# Side-chain swaps in a minibinder for GTP pyrophosphokinase

Target, GTP pyrophosphokinase from Roseibacillus persicicus: MNEMEREALVKLAEEIATKAHDGQFRRGGIIPYIEHPRAVVERVAGDHEAEVVAWLHDVIEDTSESAESLIEAGVPEYLVAEVVLLTKTREAVYDQYLERIAASPIACRVKIADMLSNLADHPTRKQIRKYARGLLRLTRDSS

Starting binder: DDNDDDLSDEELIEALKEILKSVLEYFNSGGGDGEKVIDDVIDVLYRVMKAFPGDEDSFTEDDIRRFFARR

A model of the two together, with the target as the first chain:
């Protein structure tokens, strides 16, 4: 894939995420939700695969989009699989979710960026503890 | 609920410092953009520490940067 095709794929992911999150907000309804995936993308800038996944990482979890709809929109299946890894299921075991993410270099990098983005955005003490534990889990196996 | 109430603010900050060192090691060992990751980690730590009560004038971003540069 050449540079122009990589840039076009990242733009496609941004367009999908922007439409899917339209009308969603964070921080009490003041900040458009799209600003969260944008912040995550900035933390993985330079890696087009991670940028695509970062744009889309909450789309399945928080919108009506699905793995199938992302594939139909032109997102490569192997990157949609990374978005699926990052999508929490109704399973109660958060540690298993992080374990699966840690086993994928792309998903792991995006999740670390996601946690850093949340820590940079007025975190509560509970969020700080949660993300500190999560970051430790994701980074221990990469030494 | 988690065990957040078992740690003081100071203990949470110290734990976060060690964890952010692990983040830096992760990205450096993976061949990523180490300077960008260092700047990002320093910014995150600075923002978190400024959100906690205490002597917020006791350190600067440069102090934090020097802490991580010694790794």
């Amino acid at each position: 894939m050449n540079e122009m095709e990589r840039e076009a794929l990242v733009k496609l992911a941004e367009e999908i995420a922007t439409k899917a999150h339209d009308g969603q907000f964070r921080r009490g309804g003041i900040i458009p939700y799209i600003e969260h995936p944008r912040a995550v993308v900035e933390r993985v800038a330079g890696d087009h695969e991670a940028e695509v996944v970062a744009w889309l990482h909450d789309v399945i979890e928080d919108t009506s989009e699905s793995a199938e709809s992302l594939i139909e929109a032109g997102v490569p299946e192997y990157l949609v699989a990374e978005v699926v890894l990052l999508t929490k299921t109704r399973e109660a075991v958060y540690d298993q979710y992080l374990e699966r993410i840690a086993a994928s270099p792309i998903a792991c990098r995006v999740k670390i960026a996601d946690m850093l983005s949340n820590l940079a955005d007025h975190p509560t003490r509970k969020q700080i503890r949660k993300y500190a534990r999560g970051l430790l889990r994701l980074t221990r196996d990469s030494s | 609920d988690d065990n957040d109430d078992d740690l003081s603010d100071e203990e949470l900050i110290e734990a976060l410092k060690e964890i952010l060192k692990s983040v830096l090691e992760y990205f450096n060992s993976g061949g990523g953009d180490g300077e960008k990751v260092i700047d990002d980690v320093i910014d995150v730590l600075y923002r978190v520490m400024k959100a906690f009560p205490g002597d917020e004038d006791s350190f600067t971003e440069d102090d934090i940067r020097r802490f991580f540069a010694r790794r």

All structures described here were computer models of the binder with its target, and the binding outcomes were predicted from them, not measured.

## The N-terminal loop and the ends of the helices

Asp4→Val, in the binder's N-terminal loop, had a strongly positive predicted effect and became the running best. The aspartate had only grazed target Arg129, whereas the valine's backbone hydrogen-bonded to it, and binder Asp9 gained a salt bridge to the same arginine. Binder Val23 lost contact with target Leu135, and binder Asp40 with target Arg43. Since a backbone bond needs no particular side chain, valine probably helped by letting the acidic loop settle differently.

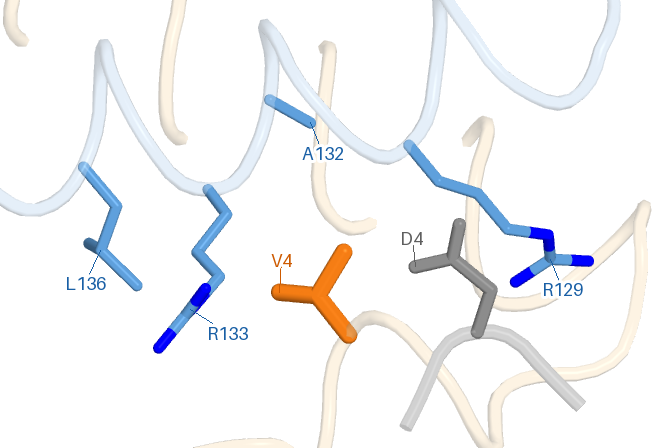
Asp4→Val near target Arg129 and Arg133, with the old binder laid onto the new pose, the old side chain gray, the new one orange and target residues blue. Here and below, any dashes link polar atoms that lie close in one sampled model; the description keeps to bonds found in a majority of the models.

Asp1→Gln + Phe27→Leu was predicted to be about neutral and was not kept. At the binder's tip, a salt bridge to target Arg137 gave way to a faint contact with target Leu136. In helix 1, Leu27 still met target Ile112 but no longer reached Arg109, while binder Val23 regained target Leu135. Small gains and losses may have cancelled.

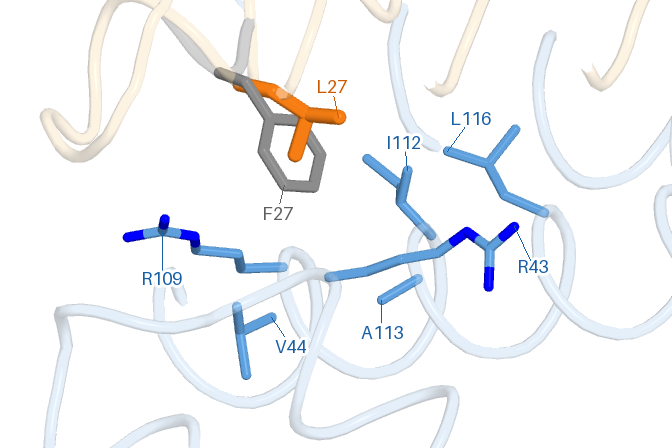
Phe27→Leu among target residues including Arg109, Ile112 and Leu116.

For Lys36→Glu + Phe52→Gln, the predicted effect was strongly negative, and the binder could not be placed reliably. Lys36, in helix 2, had lain at the edge of target Glu42, so a glutamate there risked repulsion. Phe52, in the loop after that helix, had rested against target Arg125 and Ile128, a greasy contact that polar glutamine would replace poorly. Either swap could have been responsible.

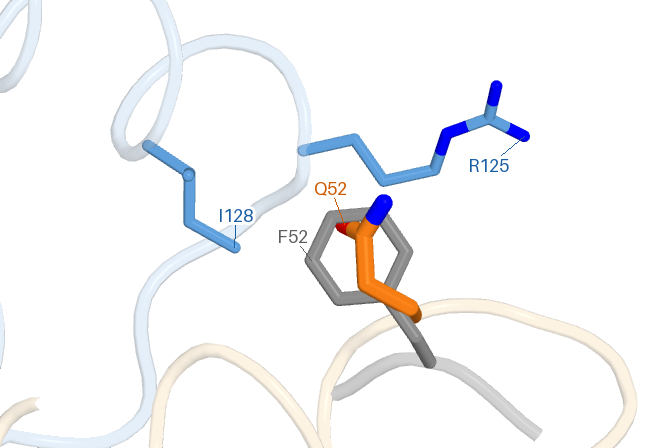
Phe52→Gln beside target Arg125 and Ile128.

Tyr26→Ile + Arg47→Ser + Asp55→Lys gave a positive predicted effect, and all three swaps entered the running best. In helix 1, Tyr26 had contacted target Cys108, Arg109 and Ile112; the more compact isoleucine kept Ile112 and met Thr139 and Ser142 instead. In helix 2, Ser47 preserved the arginine's contact with target Ala120 and added hydrogen bonds to the backbone of Leu119 and Ala120, a role suited to a short hydroxyl side chain. Binder Ala51 also gained a backbone hydrogen bond to target Arg125. Loop position 55 made no lasting contact in either form, and the credit could not be divided among the swaps.

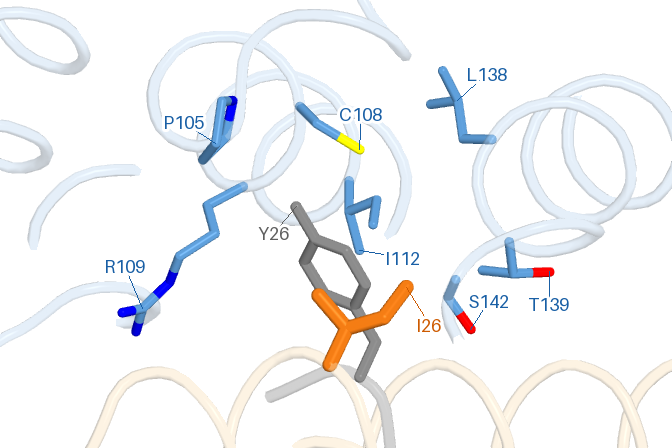
Tyr26→Ile with target Cys108, Arg109, Ile112, Thr139 and Ser142 among the residues drawn.

## The nonpolar face of helix 1

The predicted effect of Leu12→Gly + Leu20→Lys, both in helix 1, was severely negative, leaving no trustworthy model of the complex. Leu12 had lain against target Ile128 and Arg129, and glycine both removed that side chain and was likely to loosen the helix. Leu20 had only brushed target Leu116, but lysine brought a charge to that nonpolar neighborhood.

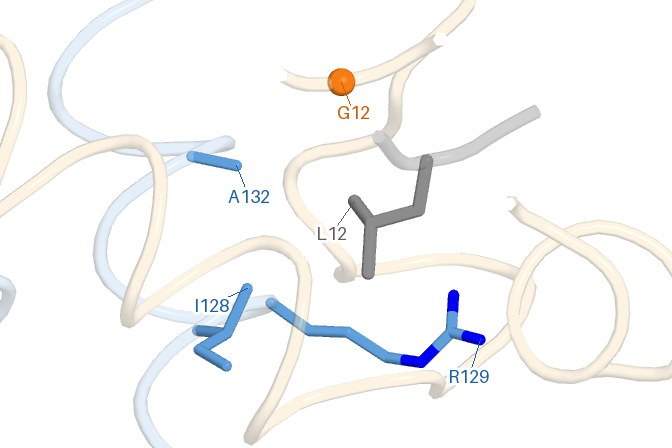
Leu12→Gly near target Ile128, Arg129 and Ala132, with the variant laid onto the earlier design's pose.

Leu20→Val + Ser47→Asp was also strongly negative in the prediction, and its placement was uncertain. Valine shortened a side chain already at the limit of its reach to target Leu116. Aspartate replaced the serine that had bonded to the backbone of target Leu119 and Ala120. A carboxylate cannot ordinarily donate a hydrogen bond to backbone carbonyls, which offered one plausible explanation.

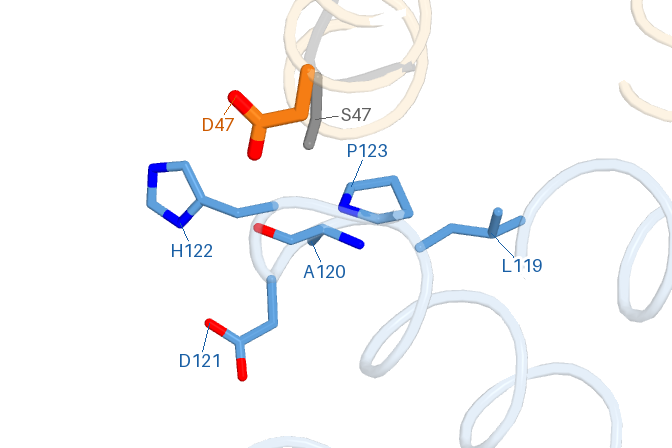
Ser47→Asp beside target Leu119, Ala120 and Asp121.

On its own, Ile19→Phe produced a large negative predicted effect. Ile19, midway along helix 1, had nestled against target Ala132, Leu135 and Leu136, and with phenylalanine no dependable binding arrangement emerged. Both side chains are hydrophobic, so the likely problem was shape, with a rigid ring too bulky for this patch of target helix.

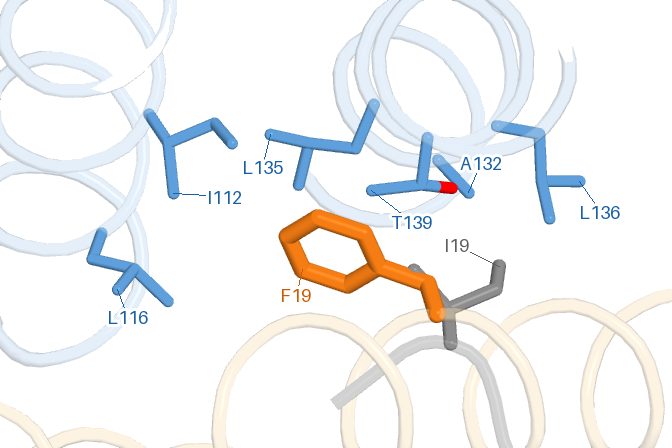
Ile19→Phe among target residues including Ala132, Leu135 and Leu136.

Leu12→Phe + Phe27→Leu + Arg71→Gln left predicted binding essentially unchanged, and the running best stood. Phe12 retained target Ile128 and Arg129 and extended to Ala132, while binder Leu16 lost Ala132 and binder Val4 lost its side-chain contact with Arg129. Leu27 maintained the contacts with target Arg109 and Ile112, and the binder's C-terminal position 71 stayed off the interface. Binder Val23 and Lys36 picked up target Leu116 and Ala45, respectively, but binder Ser47 lost its bond to the Ala120 backbone. Contacts seemed to have been redistributed without net benefit.

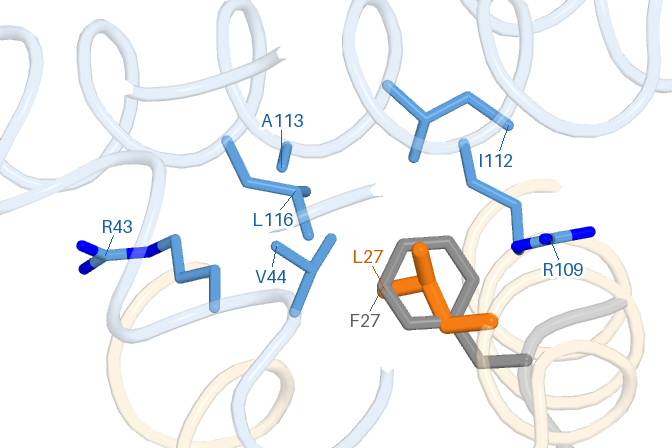
Phe27→Leu shown with target Arg109, Ile112, Ala113 and Leu116.

## Polar positions and the face of helix 2

A negative predicted effect followed Asp9→Trp. Near the start of helix 1, Asp9 had formed salt bridges with target Arg125 and Arg129, whereas tryptophan found no stable partner. This basic patch appeared to reward a complementary charge more than a large aromatic surface.

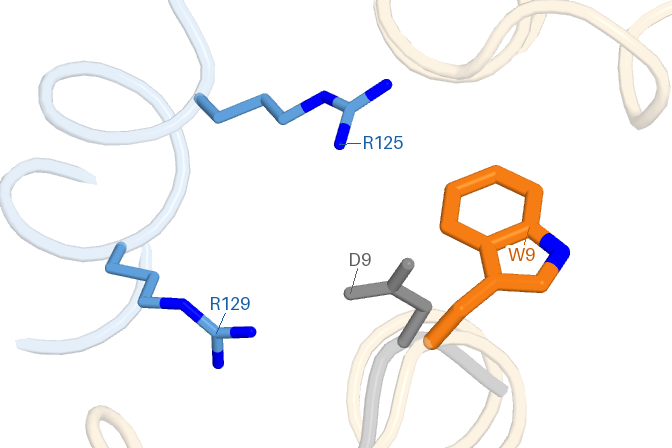
Asp9→Trp near target Arg125 and Arg129.

Asn3→Ser made no appreciable difference to the prediction and was not retained. Neither residue engaged the target steadily from this spot in the N-terminal loop. Neighboring binder Asp2 gained a salt bridge to target Arg133 but also approached the like-charged target Asp95, so attraction may have been offset by repulsion.

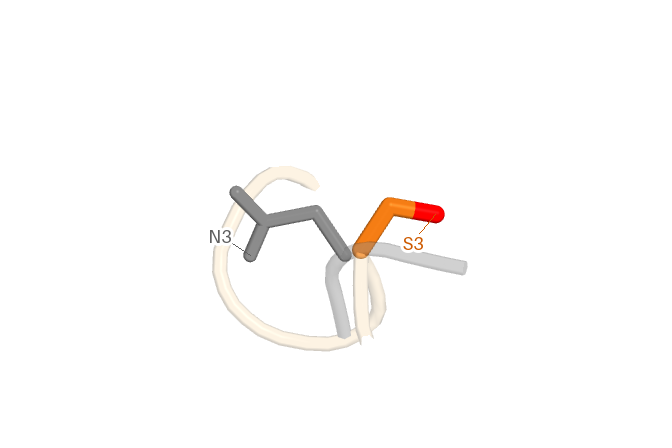
Asn3→Ser, with no target residue close enough to be drawn.

With Val23→Ala + Val44→Ile + Ala51→Leu, the predicted effect was sharply negative, and the binder's position became unreliable. Val23, in helix 1, had contacted target Ile112, which alanine would struggle to reach. In helix 2, Val44 had sat against target Leu116 and Leu119, and the backbone of Ala51 had bonded to target Arg125. Enlarging these two may have crowded a close fit, though no swap was isolated.

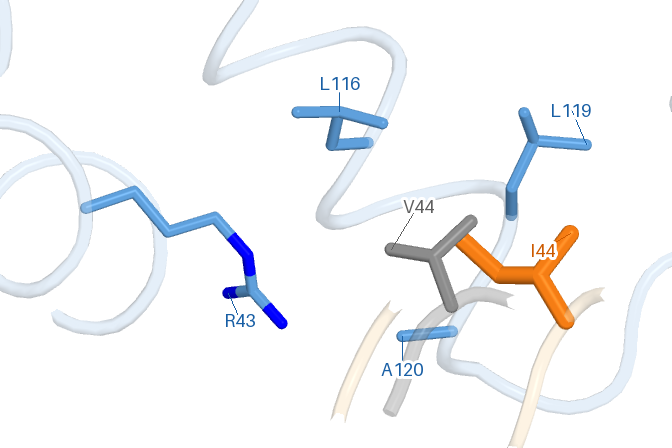
Val44→Ile near target Arg43, Leu116, Leu119 and Ala120.

Leu20→Ile + Ser47→Asp had a heavily negative predicted effect. Ile20 lost the leucine's marginal contact with target Leu116. Asp47 still touched target Ala120, but the hydrogen bonds to the Leu119 and Ala120 backbone were gone. This supported the idea that aspartate could not do the serine's job. However, both Asp47 variants also put a β-branched residue at position 20, which might itself have disturbed helix 1.

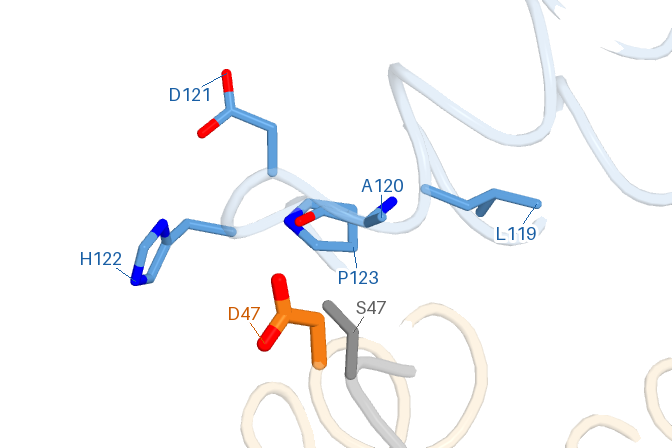
Ser47→Asp next to target Leu119, Ala120, Asp121 and His122.

The prediction for Asp33→Asn was neutral, so the running best was unchanged. This position, in the loop between binder helices 1 and 2, had no persistent target contact before or after the swap, and its charge apparently mattered little.

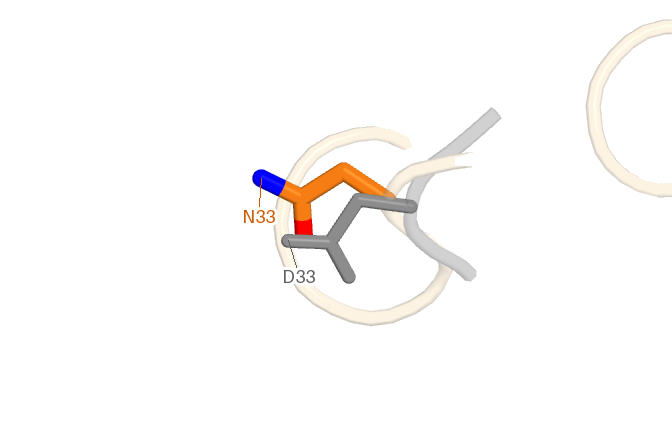
Asp33→Asn, with no target residue near enough to appear.

## Around target Arg129 and Ile112

Leu12→Phe, now made alone, was negative in its predicted effect. The ring again added target Ala132 to the contacts with Ile128 and Arg129, and again binder Leu16 lost Ala132 and binder Val4 lost its side-chain contact with Arg129. Binder Lys36 also lost a hydrogen bond to the backbone of target Glu42. The larger residue seemed to gain its contact at its neighbors' expense, a cost that the accompanying swaps may have masked earlier.

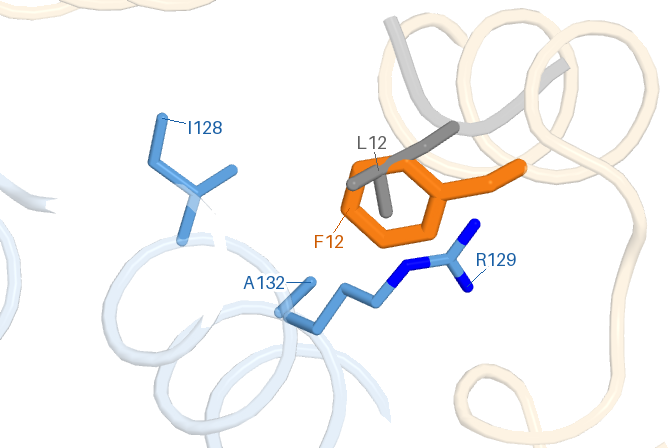
Leu12→Phe beside target Ile128, Arg129 and Ala132.

Asp1→Gln + Asp5→Thr + Leu12→Ala carried a large negative predicted effect. In the N-terminal loop, position 1 lost a faint contact with target Arg140, and position 5 remained at the fringe of target Arg129. Ala12 no longer reached target Ile128 and scarcely met Arg129. Hydrogen bonds from binder Val4, Lys36 and Ala51 to target Arg129, Glu42 and Arg125, respectively, also disappeared. Shrinking Leu12 was a plausible cause, although removing two acids near target arginines could have contributed.

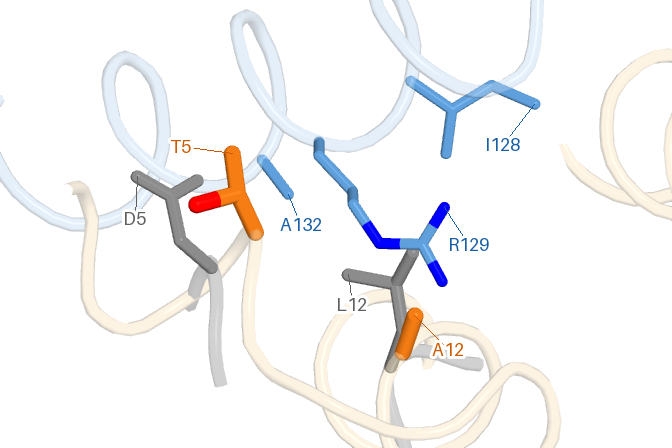
Leu12→Ala and Asp5→Thr near target Ile128, Arg129 and Ala132.

For Asp1→Glu + Leu7→Phe + Leu20→Asn, the predicted effect was negative. Glu1 and Asn20 lost the slight contacts with target Arg140 and Leu116, respectively, while Phe7 kept the loop's backbone hydrogen bond to target Arg129. Binder Ile26 gained target Arg109, and binder Asp33 formed a backbone bond with target Ala45. Against this, binder Leu12 lost target Ile128, binder Val44 lost target Leu116, and binder Lys36 gave up its bond to target Glu42 and neared the like-charged Arg43. These scattered changes suggested a shifted fit, perhaps because polar asparagine supported the helices less well than leucine.

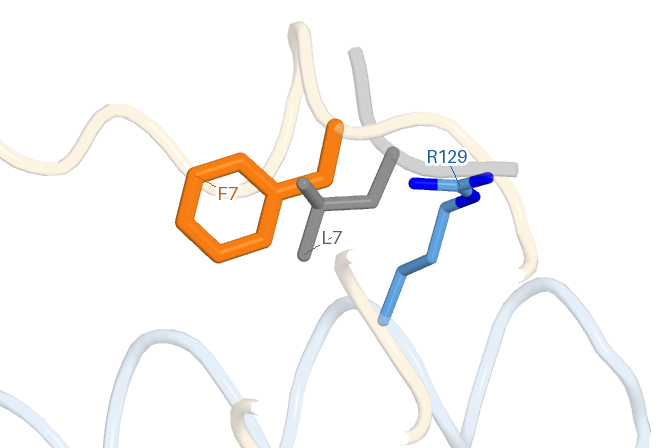
Leu7→Phe beside target Arg129.

Phe27→Leu + Ile64→Leu had a positive predicted effect and became the running best. Leu27 held the phenylalanine's contacts with target Arg109 and Ile112, and binder Val23 gained target Leu116. Position 64, in helix 3, had no steady target contact in either form. Binder Asp9 lost its salt bridge to target Arg125, binder Ile19 lost target Ala132, and binder Ser47 lost its bond to the Ala120 backbone. The contacts alone did not explain the improvement. Leu27 may have let helix 1 sit closer, but its earlier appearances were in neutral variants, and Leu64 could have acted through the binder's fold.

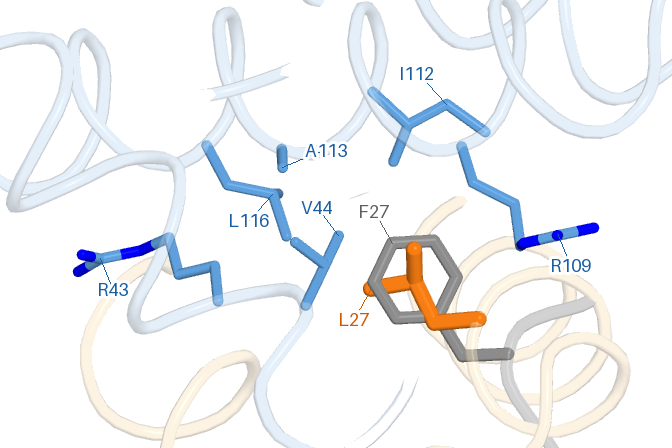
Phe27→Leu facing target residues including Arg109, Ile112 and Leu116.

## The complete interface

The best design overall carried Asp4→Val + Tyr26→Ile + Phe27→Leu + Arg47→Ser + Asp55→Lys + Ile64→Leu. Its predicted binding was far better than that of the starting design, and its interface was modeled with confidence.

Final binder: DDNVDDLSDEELIEALKEILKSVLEILNSGGGDGEKVIDDVIDVLYSVMKAFPGKEDSFTEDDLRRFFARR

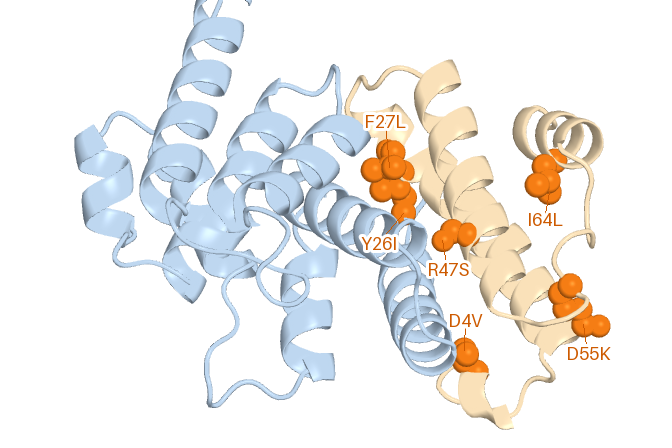
The whole final complex, with the target pale blue, the binder pale orange and the side chains that differ from the start as orange spheres.

The predictions favored closely fitted aliphatic side chains along binder helix 1. Leu12 met target Ile128 and Arg129, Leu16 met Ala132, and Ile19 met Leu135 and Leu136, while Val23, Ile26 and Leu27 gathered around target Ile112. From helix 2 and the following loop, binder Val44 covered target Leu116 and Leu119, and binder Val48 and Phe52 covered target Ile128.

Around this nonpolar patch, the models favored acids facing arginines: binder Asp9 paired with target Arg129, Asp5 with Arg133, Asp1 with Arg140 and Asp43 with Arg43. Position 4 was an exception, where valine was preferred to aspartate. The best design also used binder Ser47 to bond to the backbone of target Leu119, and the backbones of binder Val4, Leu7 and Ala51 to hold target Arg129 and Arg125.

The clearest swaps to avoid, each predicted to be harmful alone, were phenylalanine at binder position 12 or 19 and tryptophan in place of Asp9. Evidence from combined swaps also argued, less firmly, against shrinking Leu12 or Val23, replacing Leu20, enlarging Val44 or Ala51, placing an acid at position 36 or 47, and making position 52 polar.